A single tryptophan, the only one in the target sequence, sat among helices rich in arginine and glutamate at the site studied here. The target was a lipase modulator from Lysobacter, or possibly one domain of it, and the binder was a 92-residue minibinder.

Target sequence: MLATPQAQQYRQRQRFQHEARQFFAQAERLPASERERRAQALQRDIDAYEGAGELSAGETVLLRVALIRATVADPARQAELVEALAARYRGEAERRNAQWLRQQAQDPRFRDYKRREQEIVAEVMAMRAFPGGLSRDEYLRQRLQAERERVYR

Starting binder: MLSEKIVKTIIPIFFEDLKQYIDSIDIENLPVVSEDFYRLKEIIEKNNDDYDLEEIISILEDMKDNINDKYPSLKYLVSAFIEFLREFLEDE

The two are predicted to dock like this:
Amino acid sequence: MLATPQAQQYRQRQRFQHEARQFFAQAERLPASERERRAQALQRDIDAYEGAGELSAGETVLLRVALIRATVADPARQAELVEALAARYRGEAERRNAQWLRQQAQDPRFRDYKRREQEIVAEVMAMRAFPGGLSRDEYLRQRLQAERERVYR
Amino acid sequence: MLSEKIVKTIIPIFFEDLKQYIDSIDIENLPVVSEDFYRLKEIIEKNNDDYDLEEIISILEDMKDNINDKYPSLKYLVSAFIEFLREFLEDE
């Protein structure tokens, strides 16, 4: 039930992003009136997806920067608009990090595993040689799997 | 075009999206992705806006090549970041 409506929304968003990339790739070859018309339509779609919570802060910033580059000729004005945009979205990254920290506090087994994952990766990245002639990747895989089994028994 | 300062301001925003995605899932024992994320995290969290963009792109390209089809949103996010950084470097 939940996967079907959300899966359709995901595919619709992916199609939107693909069409946006096609527009950015061809924007300078379009007549100016057509470019402006499609840019305004795209702007409305970005606003709708952002308001619905269906684009991340990073995804939204990249789309809006590309839109500015496609529609604003003056490099000084481009830079001004992008700087204002980036300042607006810096707070989103901070809010997302705070939400992530609250989420970690709610699932102690997942939190324990992710903490151990970070420790194991750091340890293995510092090692020069591995048991049994294993590669770093093979050894890391074994260590992470063992830890996963320990935490989730 | 885009200034180096503005690109470097956007990098942490994008990295937080990536971090949240990685931290919310178990990547099914994909050690290359875990190693690459560790390297990327060290670069971004310990540098004071003096990023080596070519190094960041190299790590992201390796990460992309090792994300399997089960995680298409993660692969898309990494790909979009790479394209943004490459467009900036080409404009320089």

All structures and binding effects described here were inferred by computation, not observed. In the starting model, the binder's first helix lay along the target from Val82 to that tryptophan, Trp100, with its second and fourth helices touching neighbouring surfaces. Each variant carried substitutions in the binder and was compared with the current lead, initially the starting design.

## Position 5

Lys5Glu was predicted to be damaging. The lysine, in the first helix, had only grazed the target's Glu83, and the variant could not be placed reliably. Setting one negative charge beside another may have caused repulsion.

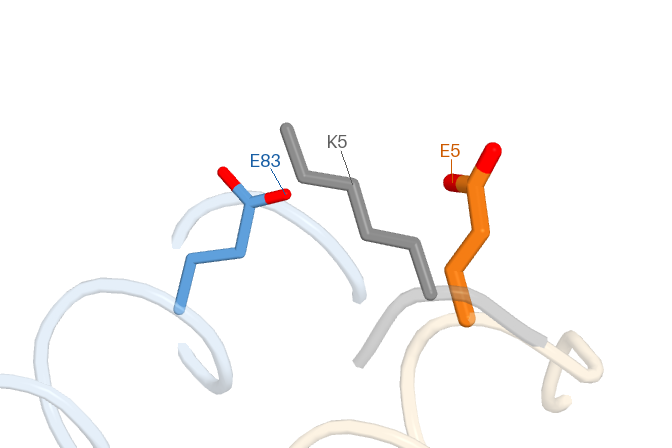
Lys5Glu near the target's Glu83, with the old side chain gray, the new one orange and target residues blue. The close-ups each come from a single predicted structure, whose polar contacts are dashed; the description keeps to bonds found in a majority of the models.

## Positions 83 and 84

Glu83Gln + Phe84Gln was expected to hurt. In the binder's fourth helix, Glu83 had formed a salt bridge with the target's Arg21, while Phe84 rested on the target's Leu62. Glutamine offers neither the charge nor the hydrophobic ring, so either loss could have mattered. The variant's position on the target was uncertain.

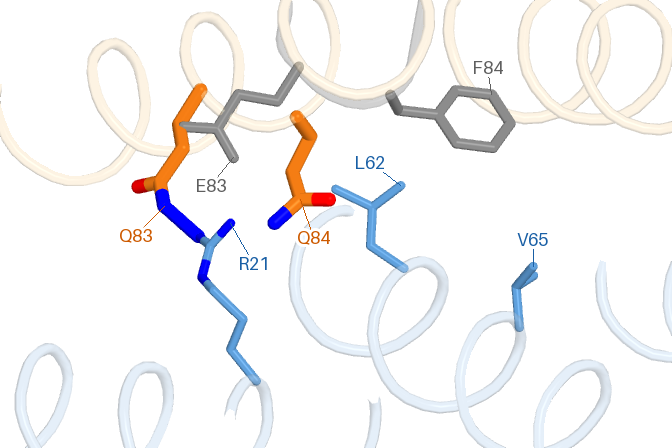
Glu83Gln + Phe84Gln with the target's Arg21, Leu62 and Val65.

## Positions 5 and 87

Lys5Pro + Glu87Asp was predicted to be tolerated, and the current lead stayed. Proline made no lasting target contact, and the shorter aspartate reduced a salt bridge with the target's Arg69 to a glancing touch. Neither that bridge nor a positive charge at position 5 seemed essential.

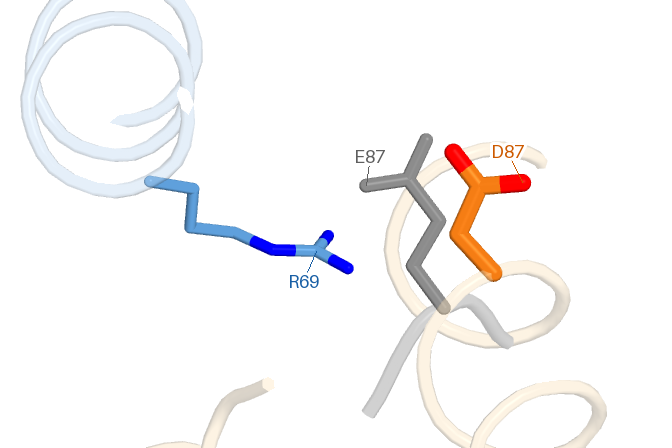
Glu87Asp beside the target's Arg69.

## Positions 14 and 20

The pair Phe14Tyr + Gln20Lys was predicted to be damaging. The binder's Phe14 had lain against the target's Gly58 and Leu62, and Gln20 had hydrogen-bonded to the target's Arg96. No dependable binding geometry emerged. A hydroxyl on a nonpolar patch and a lysine facing an arginine were both plausible causes.

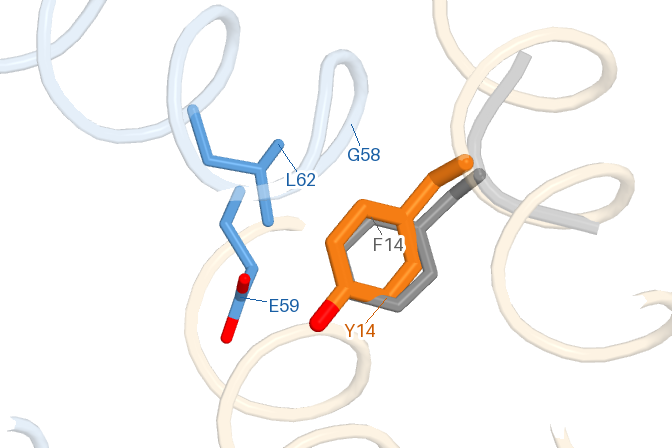
Phe14Tyr with the target's Gly58, Glu59 and Leu62.

## Position 10

Ile10Arg was expected to hurt badly. This first-helix isoleucine had sat against the target's Val61, and with arginine the complex could not be modelled convincingly. A long, charged side chain probably fitted poorly on such a hydrophobic surface.

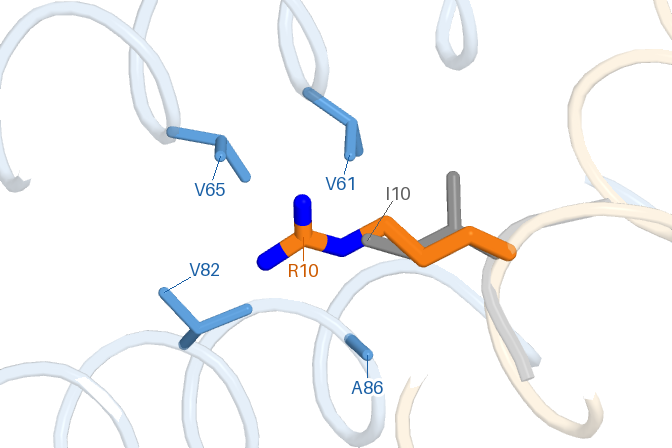
Ile10Arg overlaid on the earlier pose, among the target's Val61, Val65, Val82 and Ala86.

## Positions 13 and 83

Together, Ile13Lys + Glu83Tyr were predicted to be severely damaging, and left the binder's placement unresolved. Ile13 had nestled against the target's Ala86, Tyr89 and Arg90, where lysine would bring a charge into close packing beside an arginine. Tyrosine also gave up the salt bridge to the target's Arg21, so the cost could not be assigned.

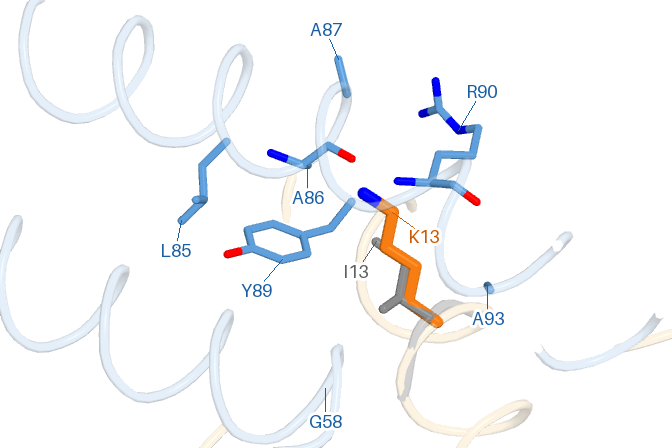
Ile13Lys overlaid on the earlier pose, near the target's Ala86, Tyr89 and Arg90.

## Position 25

Ile25Glu was expected to hurt. The isoleucine, at the end of the first helix, had hydrogen-bonded to the target's Lys114 through its backbone, which glutamate could equally do. The variant had no trustworthy pose, and the contacts did not explain why.

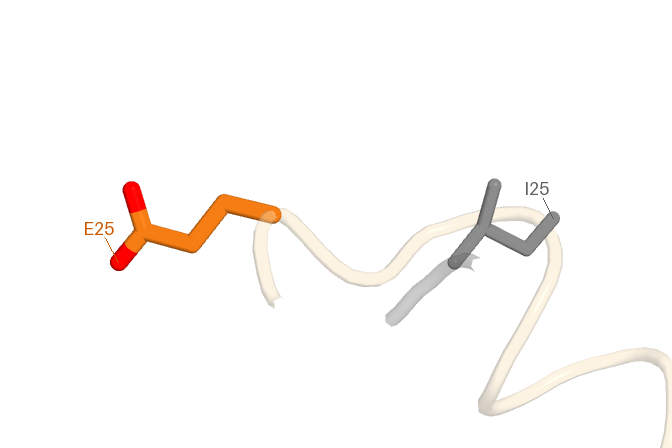
Ile25Glu overlaid on the earlier pose, with no target residue close enough to draw.

## Positions 17 and 29

The prediction for Asp17Arg + Asn29Arg was that it would be damaging. The binder's Asp17 had hydrogen-bonded to the target's Ser56 and Gly58 backbone and formed a salt bridge with Arg96, whereas Asn29, in a loop, merely brushed the target's Arg141. The variant found no clear placement. Reversing the charge at 17 seemed the likelier cause, although it was never tested alone.

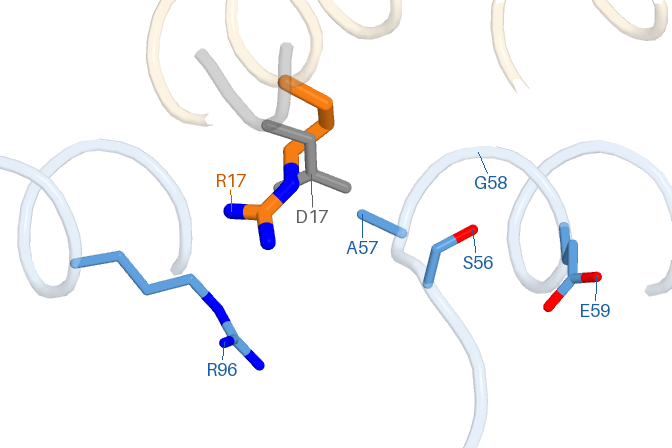
Asp17Arg with the target's Ser56, Gly58 and Arg96.

## Position 16

Glu16Tyr was predicted to be strongly advantageous and became the current lead. Glutamate had scarcely reached the target's Ala93 and Asn97, but tyrosine lay against both and against Glu94. The ring probably covered exposed helix surface while removing a negative charge near Glu94. The binder's Thr9 and Pro12 also gained contact with the target's Arg90, and Lys19 hydrogen-bonded to Asn97, although some contacts elsewhere lapsed.

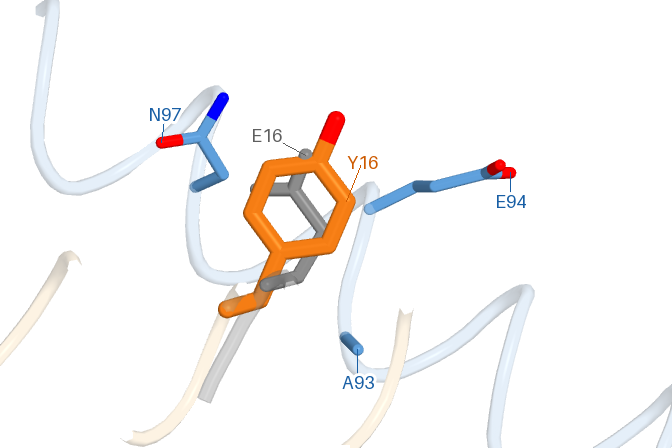
Glu16Tyr with the target's Ala93, Glu94 and Asn97.

## Position 31

Pro31Leu was expected to hurt greatly. In the current lead, this loop proline only skimmed the target's Asp137 and Leu140, yet its replacement left the pose uncertain. Such light contacts explained little; proline's rigidity may have held the loop in shape.

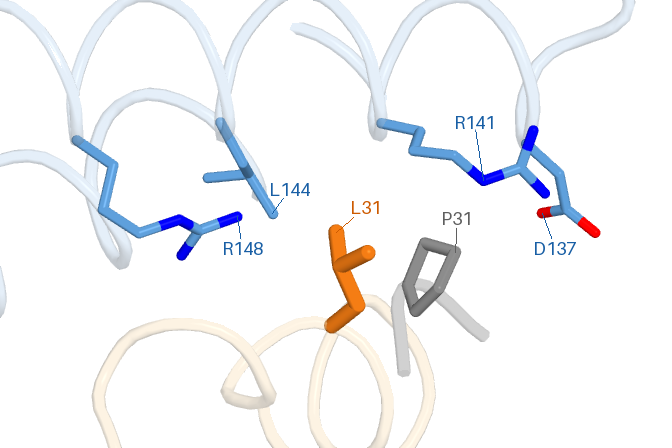
Pro31Leu overlaid on the earlier pose, near the target's Asp137, Arg141 and Leu144.

## Position 38

Tyr38Asn was predicted to be highly damaging. From the second helix, tyrosine had hydrogen-bonded to the target's Glu117 and leaned on Gln118. Asparagine kept only the Gln118 contact, presumably being too short to reach the glutamate or replace the ring's bulk.

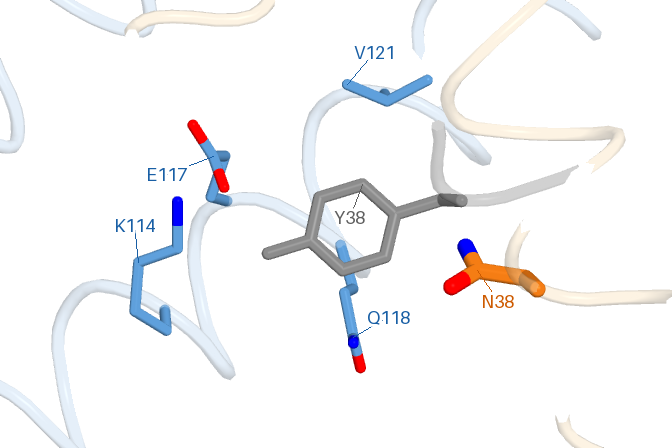
Tyr38Asn with the target's Glu117, Gln118 and Val121.

## Positions 1 and 20

Met1Glu + Gln20Lys was expected to hurt considerably. The binder's Met1 and Gln20 had been at the fringes of the target's Arg69 and Arg96, respectively, and the variant could not be positioned with confidence. Lysine at 20 had now appeared in two unfavourable pairs, consistent with repulsion from Arg96 but not proof of it.

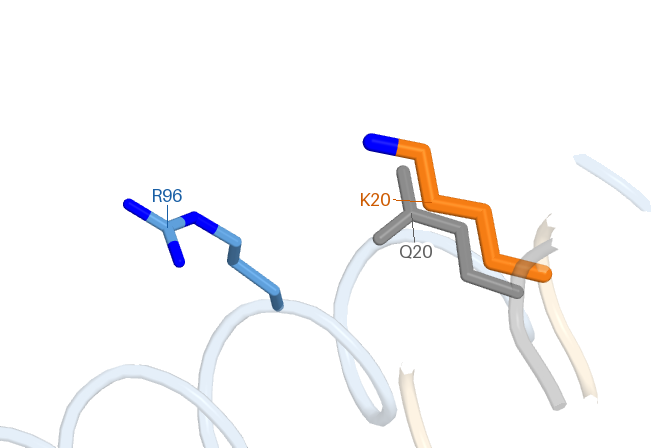
Gln20Lys overlaid on the earlier pose, beside the target's Arg96.

## Position 9

Thr9Asp was predicted to be tolerated and was not carried forward. Aspartate kept threonine's contacts with the target's Ala86 and Arg90 and added a salt bridge to Arg90. The cost of stripping water from the charges may have cancelled that gain.

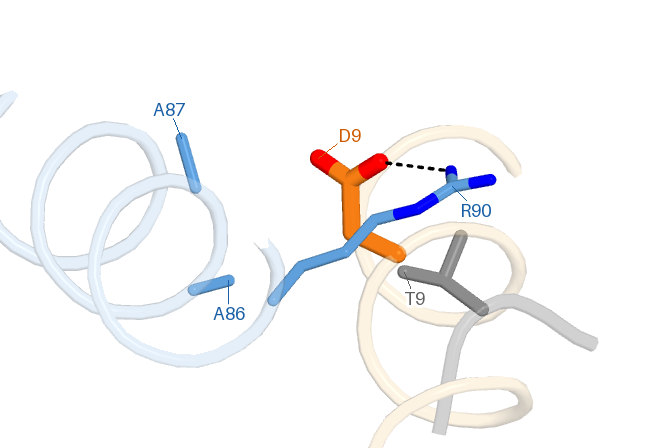
Thr9Asp with the target's Ala86, Ala87 and Arg90.

## Positions 16 and 23

In combination, Tyr16Val + Asp23Met were predicted to be very damaging. Valine still touched the target's Ala93 and Asn97 but exchanged Glu94 for Arg96. Methionine contacted the target's Trp100 and Lys114 but lacked aspartate's hydrogen bond to Trp100. Losing the ring was a reasonable suspect, given the earlier gain at 16, though either substitution could have contributed.

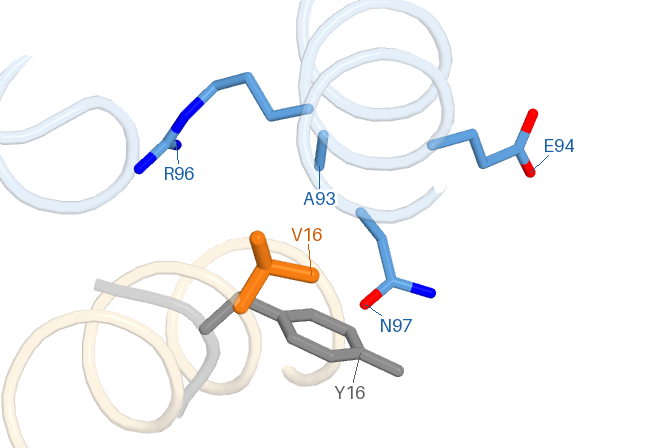
Tyr16Val with the target's Ala93, Glu94, Arg96 and Asn97.

## Positions 14 and 32

Phe14Leu + Val32Tyr was expected to hurt substantially. Leucine retained the contacts with the target's Gly58 and Leu62, and neither residue at loop position 32 engaged the target consistently. However, the binder's Asp17 lost contact with the target's Ser56 and its hydrogen bond to the Ala57 backbone. The smaller leucine may have shifted the helix, but a loop effect could not be excluded.

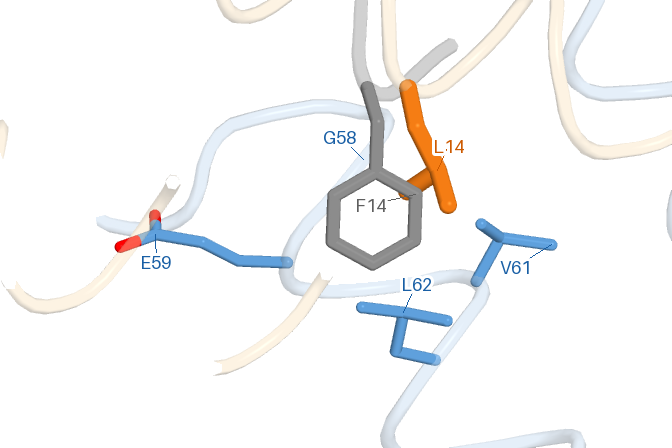
Phe14Leu with the target's Gly58, Val61 and Leu62.

## Position 12

Pro12Thr was predicted to be tolerated, leaving the current lead unchanged. Both residues rested against the target's Arg90, suggesting that this first-helix contact did not depend on proline's ring.

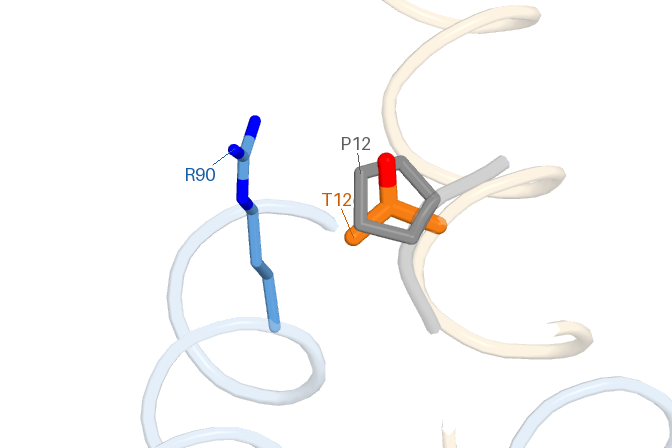
Pro12Thr beside the target's Arg90.

## Positions 26 and 76

Asp26Gly + Tyr76Glu was expected to help, and it became the current lead. Glycine surrendered a loop salt bridge to the target's Arg148. In the fourth helix, glutamate traded tyrosine's hydrogen bond and packing with the target's Glu59 for a salt bridge to Arg13, though it remained near Glu59's negative charge. The binder's Val32 and Ser34 gained backbone hydrogen bonds to the target's Asp137. Either the new bridge or a more flexible loop could have been responsible.

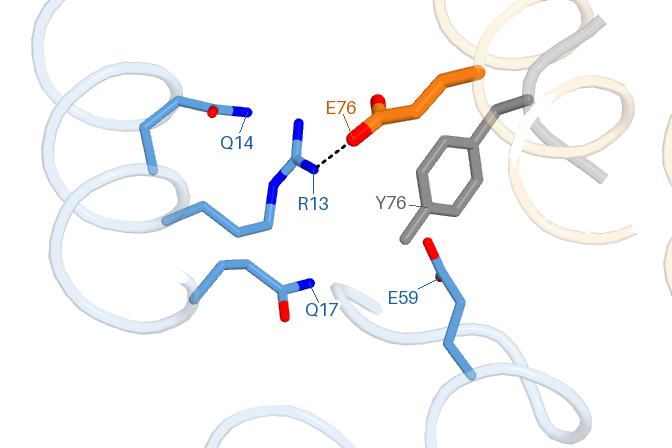
Tyr76Glu with the target's Arg13, Gln14 and Glu59.

## Positions 28 and 73

Glu28Asp + Ser73Arg was predicted to be advantageous and was carried forward. The shorter aspartate lost glutamate's salt bridge to the target's Arg148, but the binder's Ile27 backbone bonded to that arginine and Leu30 met the target's Leu144, while the Val32 and Ser34 bonds lapsed. Unlike serine, Arg73 reached the target, bridging to Glu59 and lying against Arg13 despite their like charges. It may have offset the repulsion between the binder's Glu76 and Glu59, although the substitutions were not separated.

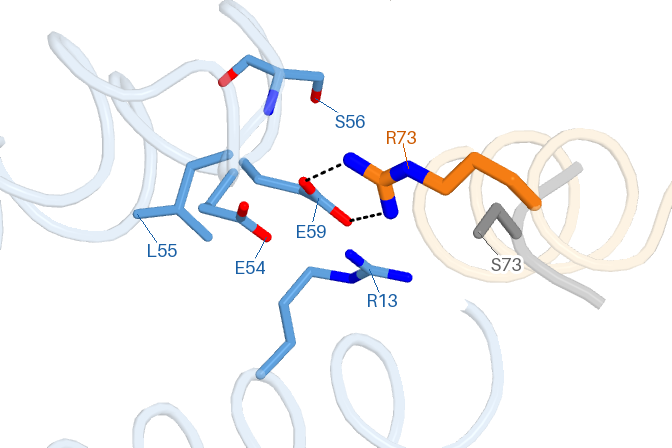
Ser73Arg with the target's Arg13, Glu54 and Glu59.

## What the target favoured

The best design carried Glu16Tyr + Asp26Gly + Glu28Asp + Ser73Arg + Tyr76Glu. It was predicted to bind far better than the start, with a confidently modelled interface.

Final binder: MLSEKIVKTIIPIFFYDLKQYIDSIGIDNLPVVSEDFYRLKEIIEKNNDDYDLEEIISILEDMKDNINDKYPRLKELVSAFIEFLREFLEDE

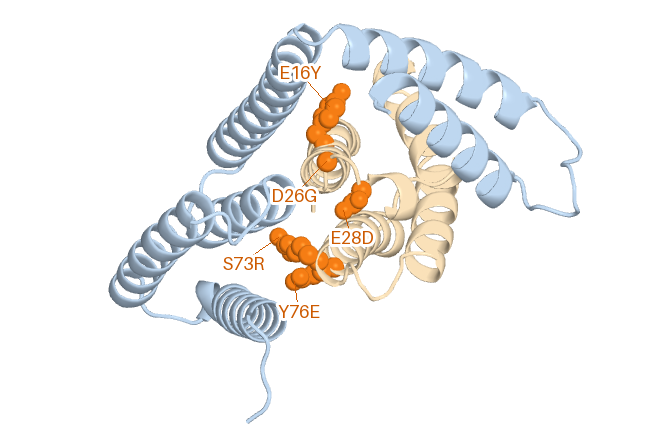
The final complex, with the target pale blue, the binder pale orange and side chains differing from the start as orange spheres.

The predictions favoured a first helix with hydrophobic Ile10, Ile13 and Phe14 against the target's surface around Gly58, Leu62, Ala86 and Tyr89, and Asp17 bonding to the target's Ser56 and adjacent backbone. Single substitutions gave the clearest support for isoleucine at 10, proline at 31, and tyrosines at 16 and 38, the former covering the target's Ala93 and Asn97 and the latter reaching Glu117.

On evidence from pairs only, the predictions also favoured Arg73 and Glu76 opposite the target's Glu59 and Arg13, and keeping Phe84 on the target's Leu62. Binder positions 9 and 12 accepted small polar residues, and salt bridges to the target's Arg69 and Arg148 appeared dispensable. They weighed against glutamate at 5 or 25, charge on the first helix's hydrophobic face, smaller replacements for the tyrosines and, less certainly, positive residues at 17 or 20 near the target's Arg96.